User: What surface does this 81-residue minibinder cover on its target, a DUF4377 domain-containing protein from Pedobacter?

Target: MNKHMKKITSLLIALLTITQFAKATANSEIITMEIKEHQADCTGVGPMKCYLVKYKTSKDWEYFYSGFQKFKYQEGYRYKVQVKRTQLKNVPADASSYSYEVVKVLSKKKVKAEKADAKALAFLGKYSWKLLSINNQTITNGTATMNFDMKKRIVNGNTGCNGYGGSVQFTGKNKIAFSKVVSTQMACLDSNVEGEFLKLVSLANLTYDIADQTFNLYHNQKLVAIFGLVSK

Starting binder: MLSKEEIKEIVAIYLGIVDPKKAEALDKPENYTVTFEPADEETKKKYPNAQKMKIDYKDGSSYTFIVDFDTGEILENTKKN

A model of the two together, with the target as the first chain:
Amino acid sequence: MNKHMKKITSLLIALLTITQFAKATANSEIITMEIKEHQADCTGVGPMKCYLVKYKTSKDWEYFYSGFQKFKYQEGYRYKVQVKRTQLKNVPADASSYSYEVVKVLSKKKVKAEKADAKALAFLGKYSWKLLSINNQTITNGTATMNFDMKKRIVNGNTGCNGYGGSVQFTGKNKIAFSKVVSTQMACLDSNVEGEFLKLVSLANLTYDIADQTFNLYHNQKLVAIFGLVSK
Amino acid sequence: MLSKEEIKEIVAIYLGIVDPKKAEALDKPENYTVTFEPADEETKKKYPNAQKMKIDYKDGSSYTFIVDFDTGEILENTKKN
Repeated sequence: MNKHMKKITSLLIALLTITQFAKATANSEIITMEIKEHQADCTGVGPMKCYLVKYKTSKDWEYFYSGFQKFKYQEGYRYKVQVKRTQLKNVPADASSYSYEVVKVLSKKKVKAEKADAKALAFLGKYSWKLLSINNQTITNGTATMNFDMKKRIVNGNTGCNGYGGSVQFTGKNKIAFSKVVSTQMACLDSNVEGEFLKLVSLANLTYDIADQTFNLYHNQKLVAIFGLVSK
Repeated sequence: MLSKEEIKEIVAIYLGIVDPKKAEALDKPENYTVTFEPADEETKKKYPNAQKMKIDYKDGSSYTFIVDFDTGEILENTKKN
């Protein structure tokens, strides 16, 4: 009786411990991710830099508001990685519910920065441009103008009231930024476009395209200004 | 504070608006000299980092600008022929 009862008891205890160990390993998984060659500005709890990532099912780059353990990110490189994602317990309310550990780097490729189309920039510099529409309002009189000097990286023209000038930078595929904008200070008529135009050129995160002899500006992917081609 | 190089760029852009020929002369360094000195004490009461930027041209003419180095704002300009 004692030998058989001791054997049965030992077997039951061992079976229970095996199930406990199996349960403890169920909180993590391995996922494959791509990590883009540059970070982006984003907003988590406050302003921050985010990785841009793709999962197997992603259609486009997604913001990643966490970090990667055991990973030395180098700006300018595109990574494909295997990541151990572990669900955390008892985290503070403002902390991530997951940790991410890179367990394998599948590839690391240097990526050349995207450049603006040289023919598009030459086209912008060859002509003058007049503002046709801003913030969904068509401009019929007293409009603003832009002229680009691509060698000096300067923009100048009229605000609809005053002369202005500034620096312009073209980065990436289709990004545009204005800086160091200065203008004359004539008194303007009550109905003029100057205020909206000067606000437009002060915006961050502008992009552009050229279509059918128009030069178009977008702010956060929303069309905000249309310029028409005129001769210099 | 903005650098002297940044201020020179701002002033050159502004000069291109108000006096294009004098701005064009800035394309060749042999045609001008630039000096900086602190703005007067009255100006510095409101703009502590304002400086006077003087451009002396080869033809004997000059432009003088009072510029706030915190913002790049051109507070005054004077041409002397």

Reply: It covers glycine-rich strands and their neighboring loops. On the binder's first helix, Ile13 and Ile17 lie over the target's Gly163 to Gly166 and join Tyr14 against target Val182. Binder Ile10 rests on target Lys180, while binder Glu9 and Asp27 form salt bridges with target Lys180 and Lys152, respectively. All structures and outcomes here are computed, not measured.

User: How does mutating the binder with p.Tyr14Phe and p.Ile17Leu change binding?

Reply: It erodes predicted binding. Binder Tyr14, beside target Val182, loses its hydroxyl, and position 17 branches differently over target Gly163 to Gly165. These conservative changes leave no reliable pose, so their effects cannot be separated.

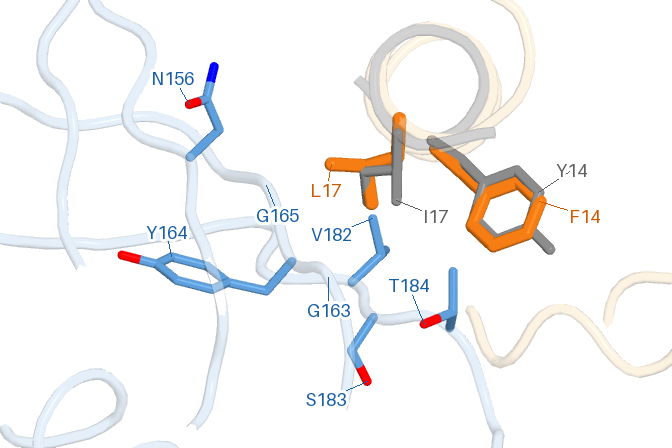
Binder p.Ile17Leu and p.Tyr14Phe near target Gly163 and Val182, with old side chains gray, new ones orange and target residues blue. Only one of the repeated predictions is pictured each time, with dashes for its possible hydrogen bonds; some don't hold up in repeat predictions, and the text doesn't count them.

User: Determine whether binding rises after p.Glu6Asp.

Reply: Yes, predicted binding rises, and this variant becomes the baseline. In the binder's first helix, Glu6 has no lasting contact, whereas Asp6 forms a salt bridge with target Lys180. The shorter side chain seems to position the same charge better.

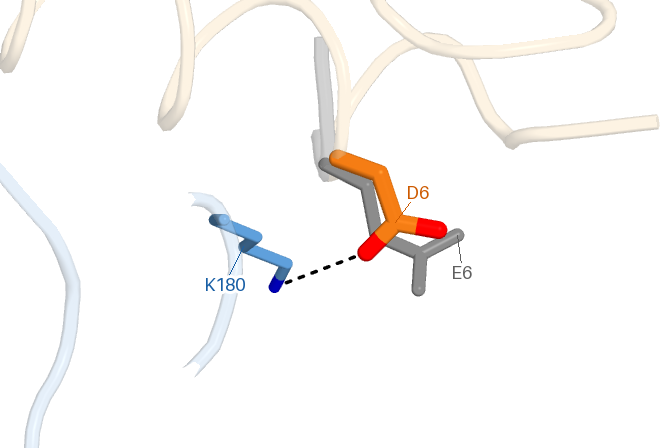
Binder p.Glu6Asp with target Lys180.

User: Do p.Ile13His and p.Glu73His improve affinity?

Reply: No, modelled affinity drops sharply, and the binder sits elsewhere. Position 13 leaves target Gly165, Gly166 and Val182 for Leu223 and a hydrogen bond with Asn136. Binder loop position 73, previously free, hydrogen-bonds to target Asn174 and Thr207. These contacts apparently fail to replace the original fit.

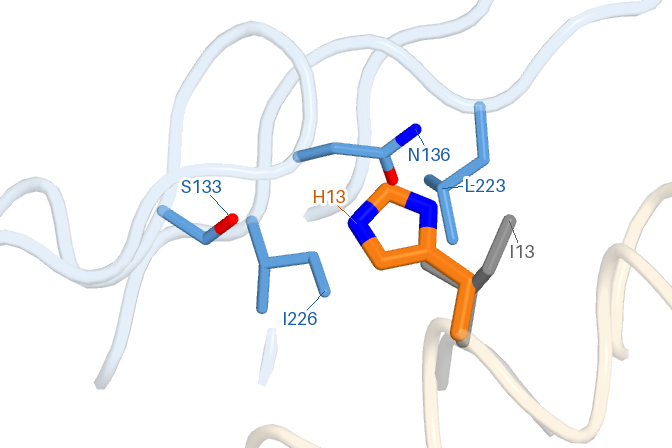
Binder p.Ile13His near target Asn136 and Leu223, with the old binder laid onto the new pose.

User: Label p.Asp6Asn, p.Ile10Tyr, p.Tyr14Gly and p.Ile17Met together: beneficial, detrimental or neutral.

Reply: Strongly detrimental in the prediction, with no dependable pose. The binder loses a charge and gains bulk beside target Lys180, loses its ring against Val182, and brings a more flexible side chain to Gly163. Glycine may also weaken the helix, but no single cause is isolated.

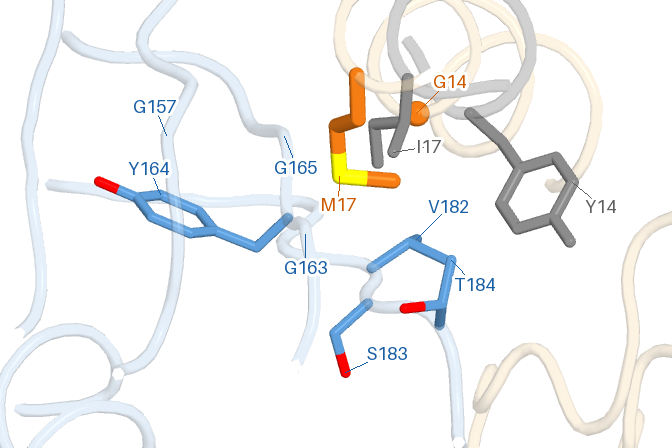
Binder p.Ile17Met and p.Tyr14Gly near target Gly163, Tyr164 and Val182.

User: What do p.Ile13His, p.Gly16Asn, p.Val18Ile and p.Gln51Arg do to binding?

Reply: They boost predicted binding, and all four enter the baseline. Binder His13 still covers target Gly165 and Gly166, trades Val182 for Ile154 and Lys180, and hydrogen-bonds to Ser167, including its backbone. A flat, polar ring plausibly suits a surface where glycines leave the backbone accessible.

Binder Asn16 newly grazes target Asn156, Ile18 skims Thr184 as valine does, and position 51 stays out of contact. Binder Ile10 also gains target Val182, and Tyr14 gains Ser183 and Thr184. Credit belongs to the set, especially since His13 fares badly in its earlier pairing.

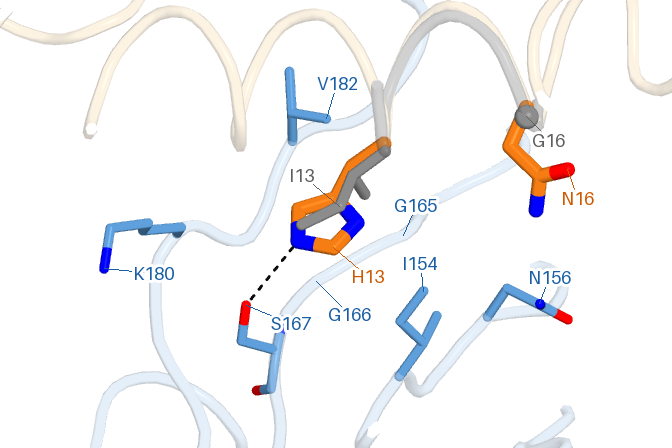
Binder p.Ile13His and p.Gly16Asn near target Ile154, Asn156 and Ser167.

User: Does binding rise after p.Ile74Pro and p.Asn77Asp?

Reply: No, computed binding falls steeply, and the pose is uncertain. In the baseline, binder loop residue Ile74 only brushes target Val182, and strand residue Asn77 has no stable target partner, so direct contacts explain little.

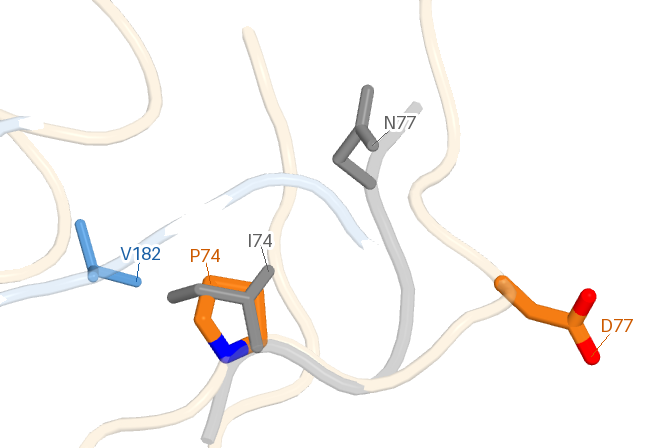
Binder p.Ile74Pro and p.Asn77Asp with target Val182, overlaid on the baseline pose.

User: Tell me whether p.Glu30Asp and p.Glu73His improve affinity.

Reply: No, expected affinity drops greatly, without a trustworthy pose. Both sit in binder loops, where Glu30 makes no lasting contact and Glu73 just reaches target Gln185. Such sparse contacts leave the loss unexplained.

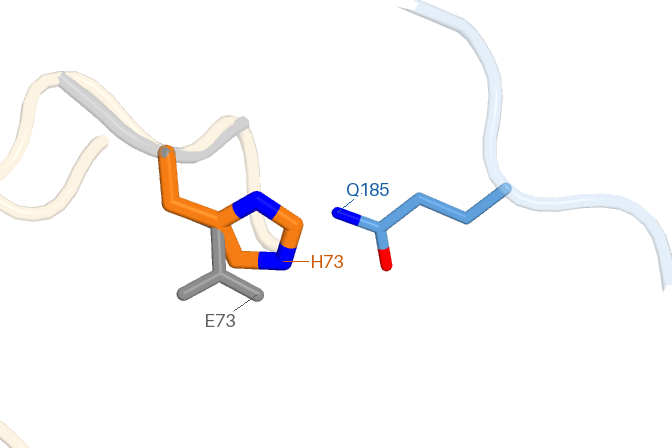
Binder p.Glu73His with target Gln185, overlaid on the baseline pose.

User: Choose a label for p.Glu42Ser.

Reply: Neutral, as predicted binding is about the same. Neither side chain engages the target from the binder's third helix, and the baseline keeps Glu42.

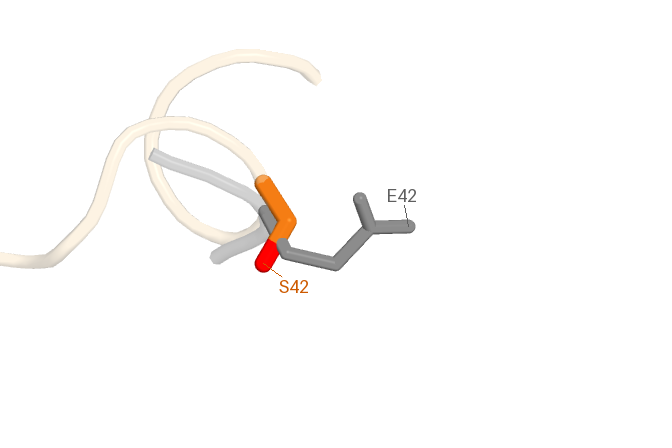
Binder p.Glu42Ser, with no target residue close enough to draw.

User: Explain how p.Glu9Leu, p.Tyr14Phe, p.Ile17Tyr and p.Asp27Trp change binding.

Reply: They severely erode predicted binding, and no clear pose emerges. The binder gives up acids paired with target Lys180 and Lys152, along with the hydroxyl of the ring lying on Val182 to Thr184. Tyrosine at 17 may also crowd target Gly163 and Tyr164. Any of these could contribute.

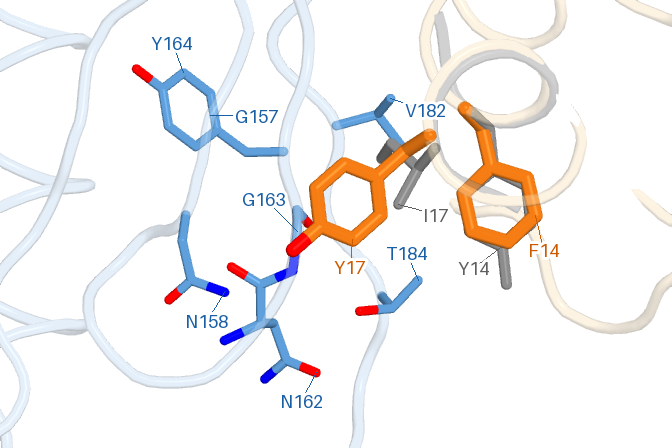
Binder p.Ile17Tyr and p.Tyr14Phe near target Gly163 and Val182, overlaid on the baseline pose.

User: Determine whether binding rises with p.Glu42Ser and p.Ile74Pro.

Reply: No, modelled binding falls heavily, with no settled pose. Since Ser42 is neutral alone, suspicion rests on replacing binder Ile74, despite its faint contact with target Val182.

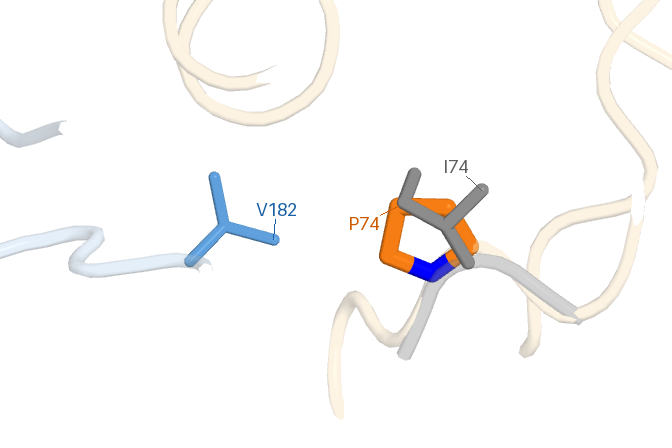
Binder p.Ile74Pro with target Val182, overlaid on the baseline pose.

User: Does p.Ile74Thr improve affinity?

Reply: No, predicted affinity drops sharply, and the binder cannot be placed reliably. Threonine keeps isoleucine's branching but is smaller and polar. The light touch on target Val182 hardly accounts for this, so the binder's own loop may be affected.

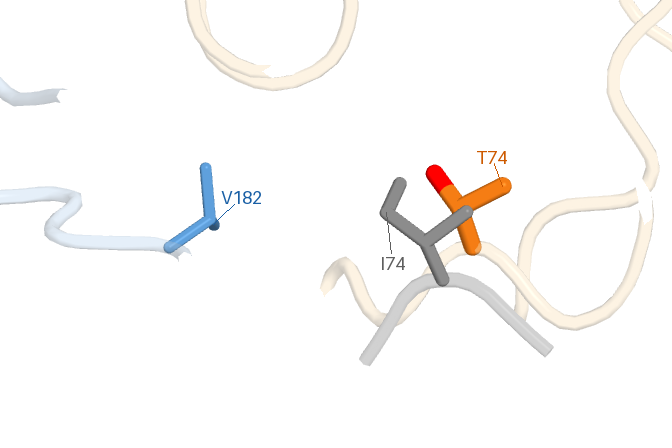
Binder p.Ile74Thr with target Val182.

User: Which label fits p.Asp6Lys, p.Glu9Ala, p.Ile17Val and p.Asp27Gln?

Reply: Detrimental, by a wide predicted margin, with no convincing pose. The binder loses every acid bridging to target Lys180 and Lys152, and its new Lys6 could repel Lys180. Valine also offers less surface to target Gly163 and Tyr164. Lost charge pairing is a plausible cause, though not an isolated one.

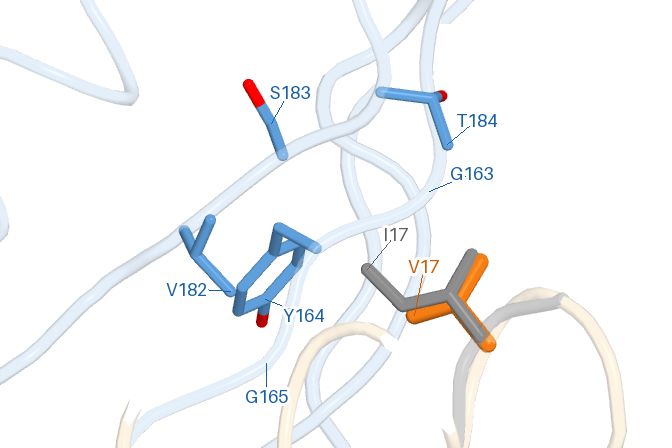
Binder p.Ile17Val near target Gly163, Tyr164 and Val182, overlaid on the baseline pose.

User: How do p.Glu42Ser and p.Glu73His affect binding?

Reply: They greatly erode computed binding. The pose shifts, and binder His73 lacks even the glancing contact Glu73 has with target Gln185. Ser42's neutrality alone suggests that histidine is the difficulty in this background.

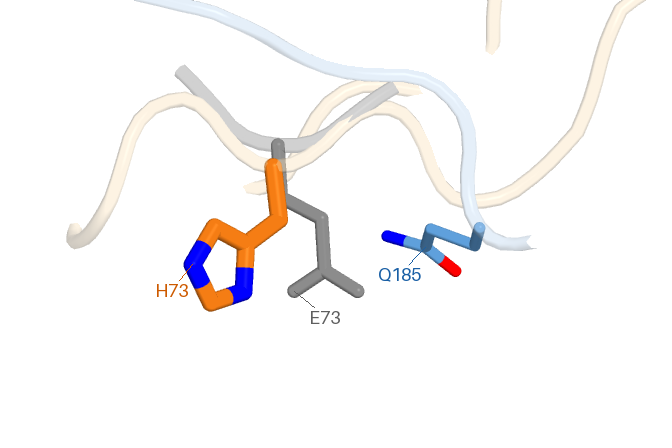
Binder p.Glu73His with target Gln185.

User: Does binding rise after p.Asn16Arg and p.Asp27Arg?

Reply: No, it is predicted to fall steeply, leaving the pose unresolved. Binder Asp27, in the second helix, pairs with target Lys152, so arginine there probably turns attraction into repulsion. Binder Arg16 also adds bulk where asparagine just meets target Asn156.

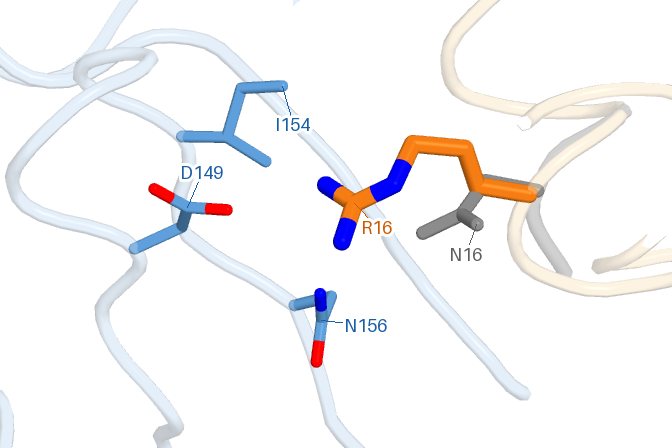
Binder p.Asn16Arg near target Asp149, Ile154 and Asn156, overlaid on the baseline pose.

User: Tell me whether p.Asp6Glu, p.His13Ile, p.Ile17Met and p.Tyr63Phe improve affinity.

Reply: No, expected affinity drops far below the baseline, with no secure pose. The variant undoes the favorable shortening beside target Lys180, removes the ring that hydrogen-bonds to Ser167, and changes the shape covering Gly163. Binder Tyr63, in a strand, has no regular target contact to lose.

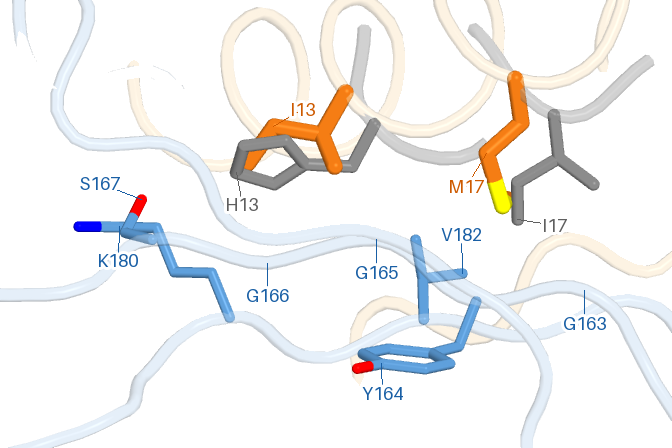
Binder p.His13Ile and p.Ile17Met near target Gly163, Ser167 and Lys180.

User: Choose one label for p.Ile10Phe with p.Glu73Ala.

Reply: Strongly detrimental, as modelled. The pose moves: binder position 10 loses target Lys180 and Val182, position 73 leaves Gln185, and Tyr14 slips off Ser183. Phenylalanine may be too bulky for isoleucine's space, though alanine could contribute too.

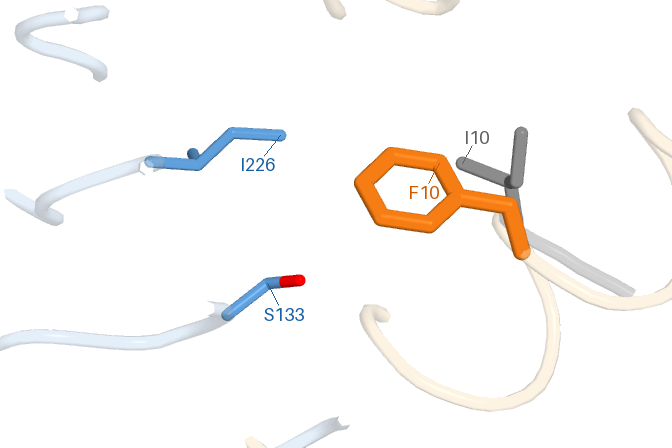
Binder p.Ile10Phe with target Ser133 and Ile226, the old binder laid onto the new pose.

User: Explain briefly what p.Ile74Pro does alone.

Reply: It severely erodes predicted binding. The binder adopts another pose, and position 74 loses its slight contact with target Val182. Proline restricts the backbone and may reshape the loop unfavorably in this sequence.

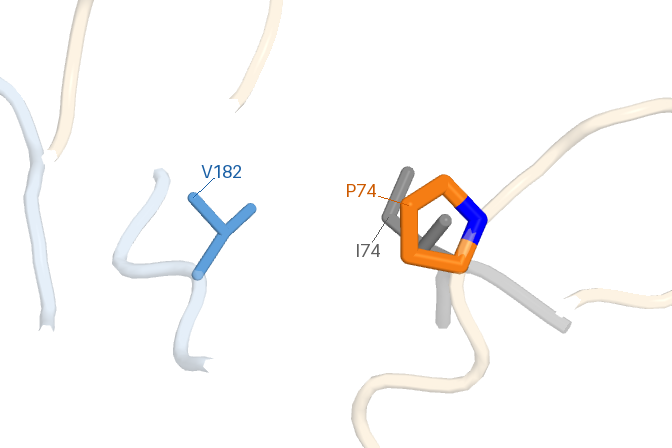
Binder p.Ile74Pro with target Val182.

User: Determine whether binding rises after p.Glu73His and p.Ile74Pro together.

Reply: Yes, predicted binding rises, and both join the baseline. Where Glu73 only grazes target Gln185, binder His73 lies against it and forms a hydrogen bond. Binder Pro74 brushes target Val182 much as isoleucine does, although Ile17 loses its contact with that valine.

Every earlier variant carrying just one of these mutations fares far worse, so they appear interdependent. Perhaps proline holds the loop in a shape that pays off when histidine is there to reach the glutamine.

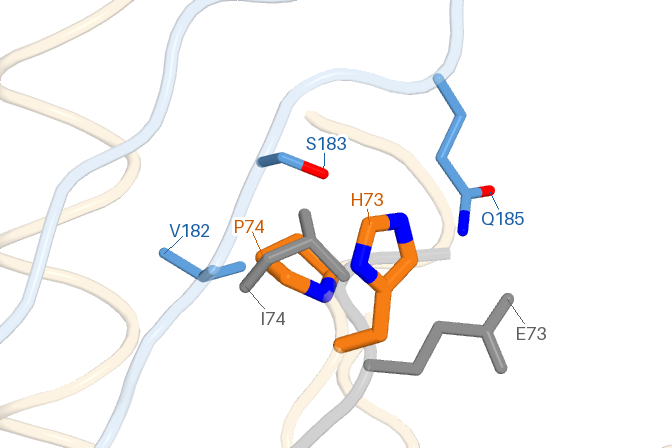
Binder p.Glu73His and p.Ile74Pro near target Val182, Ser183 and Gln185.

User: Which design is best overall?

Reply: This last variant, which has a confidently modelled interface and far better predicted binding than the start. It carries p.Glu6Asp, p.Ile13His, p.Gly16Asn, p.Val18Ile, p.Gln51Arg, p.Glu73His and p.Ile74Pro.

Final binder: MLSKEDIKEIVAHYLNIIDPKKAEALDKPENYTVTFEPADEETKKKYPNARKMKIDYKDGSSYTFIVDFDTGHPLENTKKN

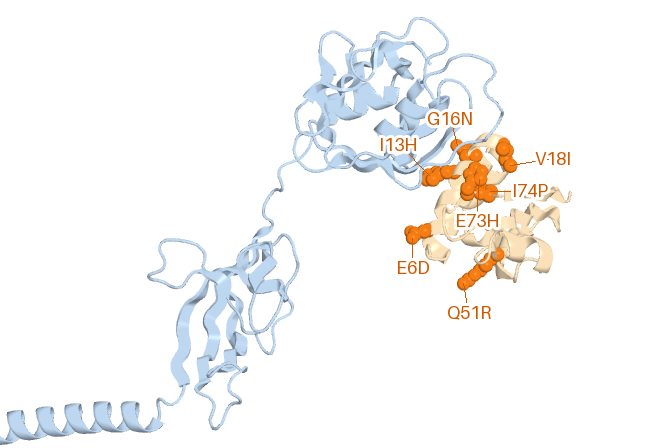
The final complex, with the target pale blue, the binder pale orange and side chains that differ from the start as orange spheres.

User: What does this target want from a binder?

Reply: The predictions favor a helix lying across the glycine-rich strands, with acids meeting the nearby lysines: binder Asp6 and Glu9 for target Lys180, and binder Asp27 for target Lys152. They favor isoleucine at binder position 10 against target Lys180 and Val182, tyrosine at 14 along Val182 to Thr184, and isoleucine at 17 over Gly163 and Tyr164. Binder His13, with its accompanying mutations, adds hydrogen bonds to target Ser167, and the loop pair His73 and Pro74 extends the interface to target Gln185.

They disfavor variants that remove or reverse those acids, reshape binder positions 10, 14 or 17, put threonine at 74, or take only half of the loop pair. Most of these preferences come from combined mutations, so they are firmer for the sets than for any one residue.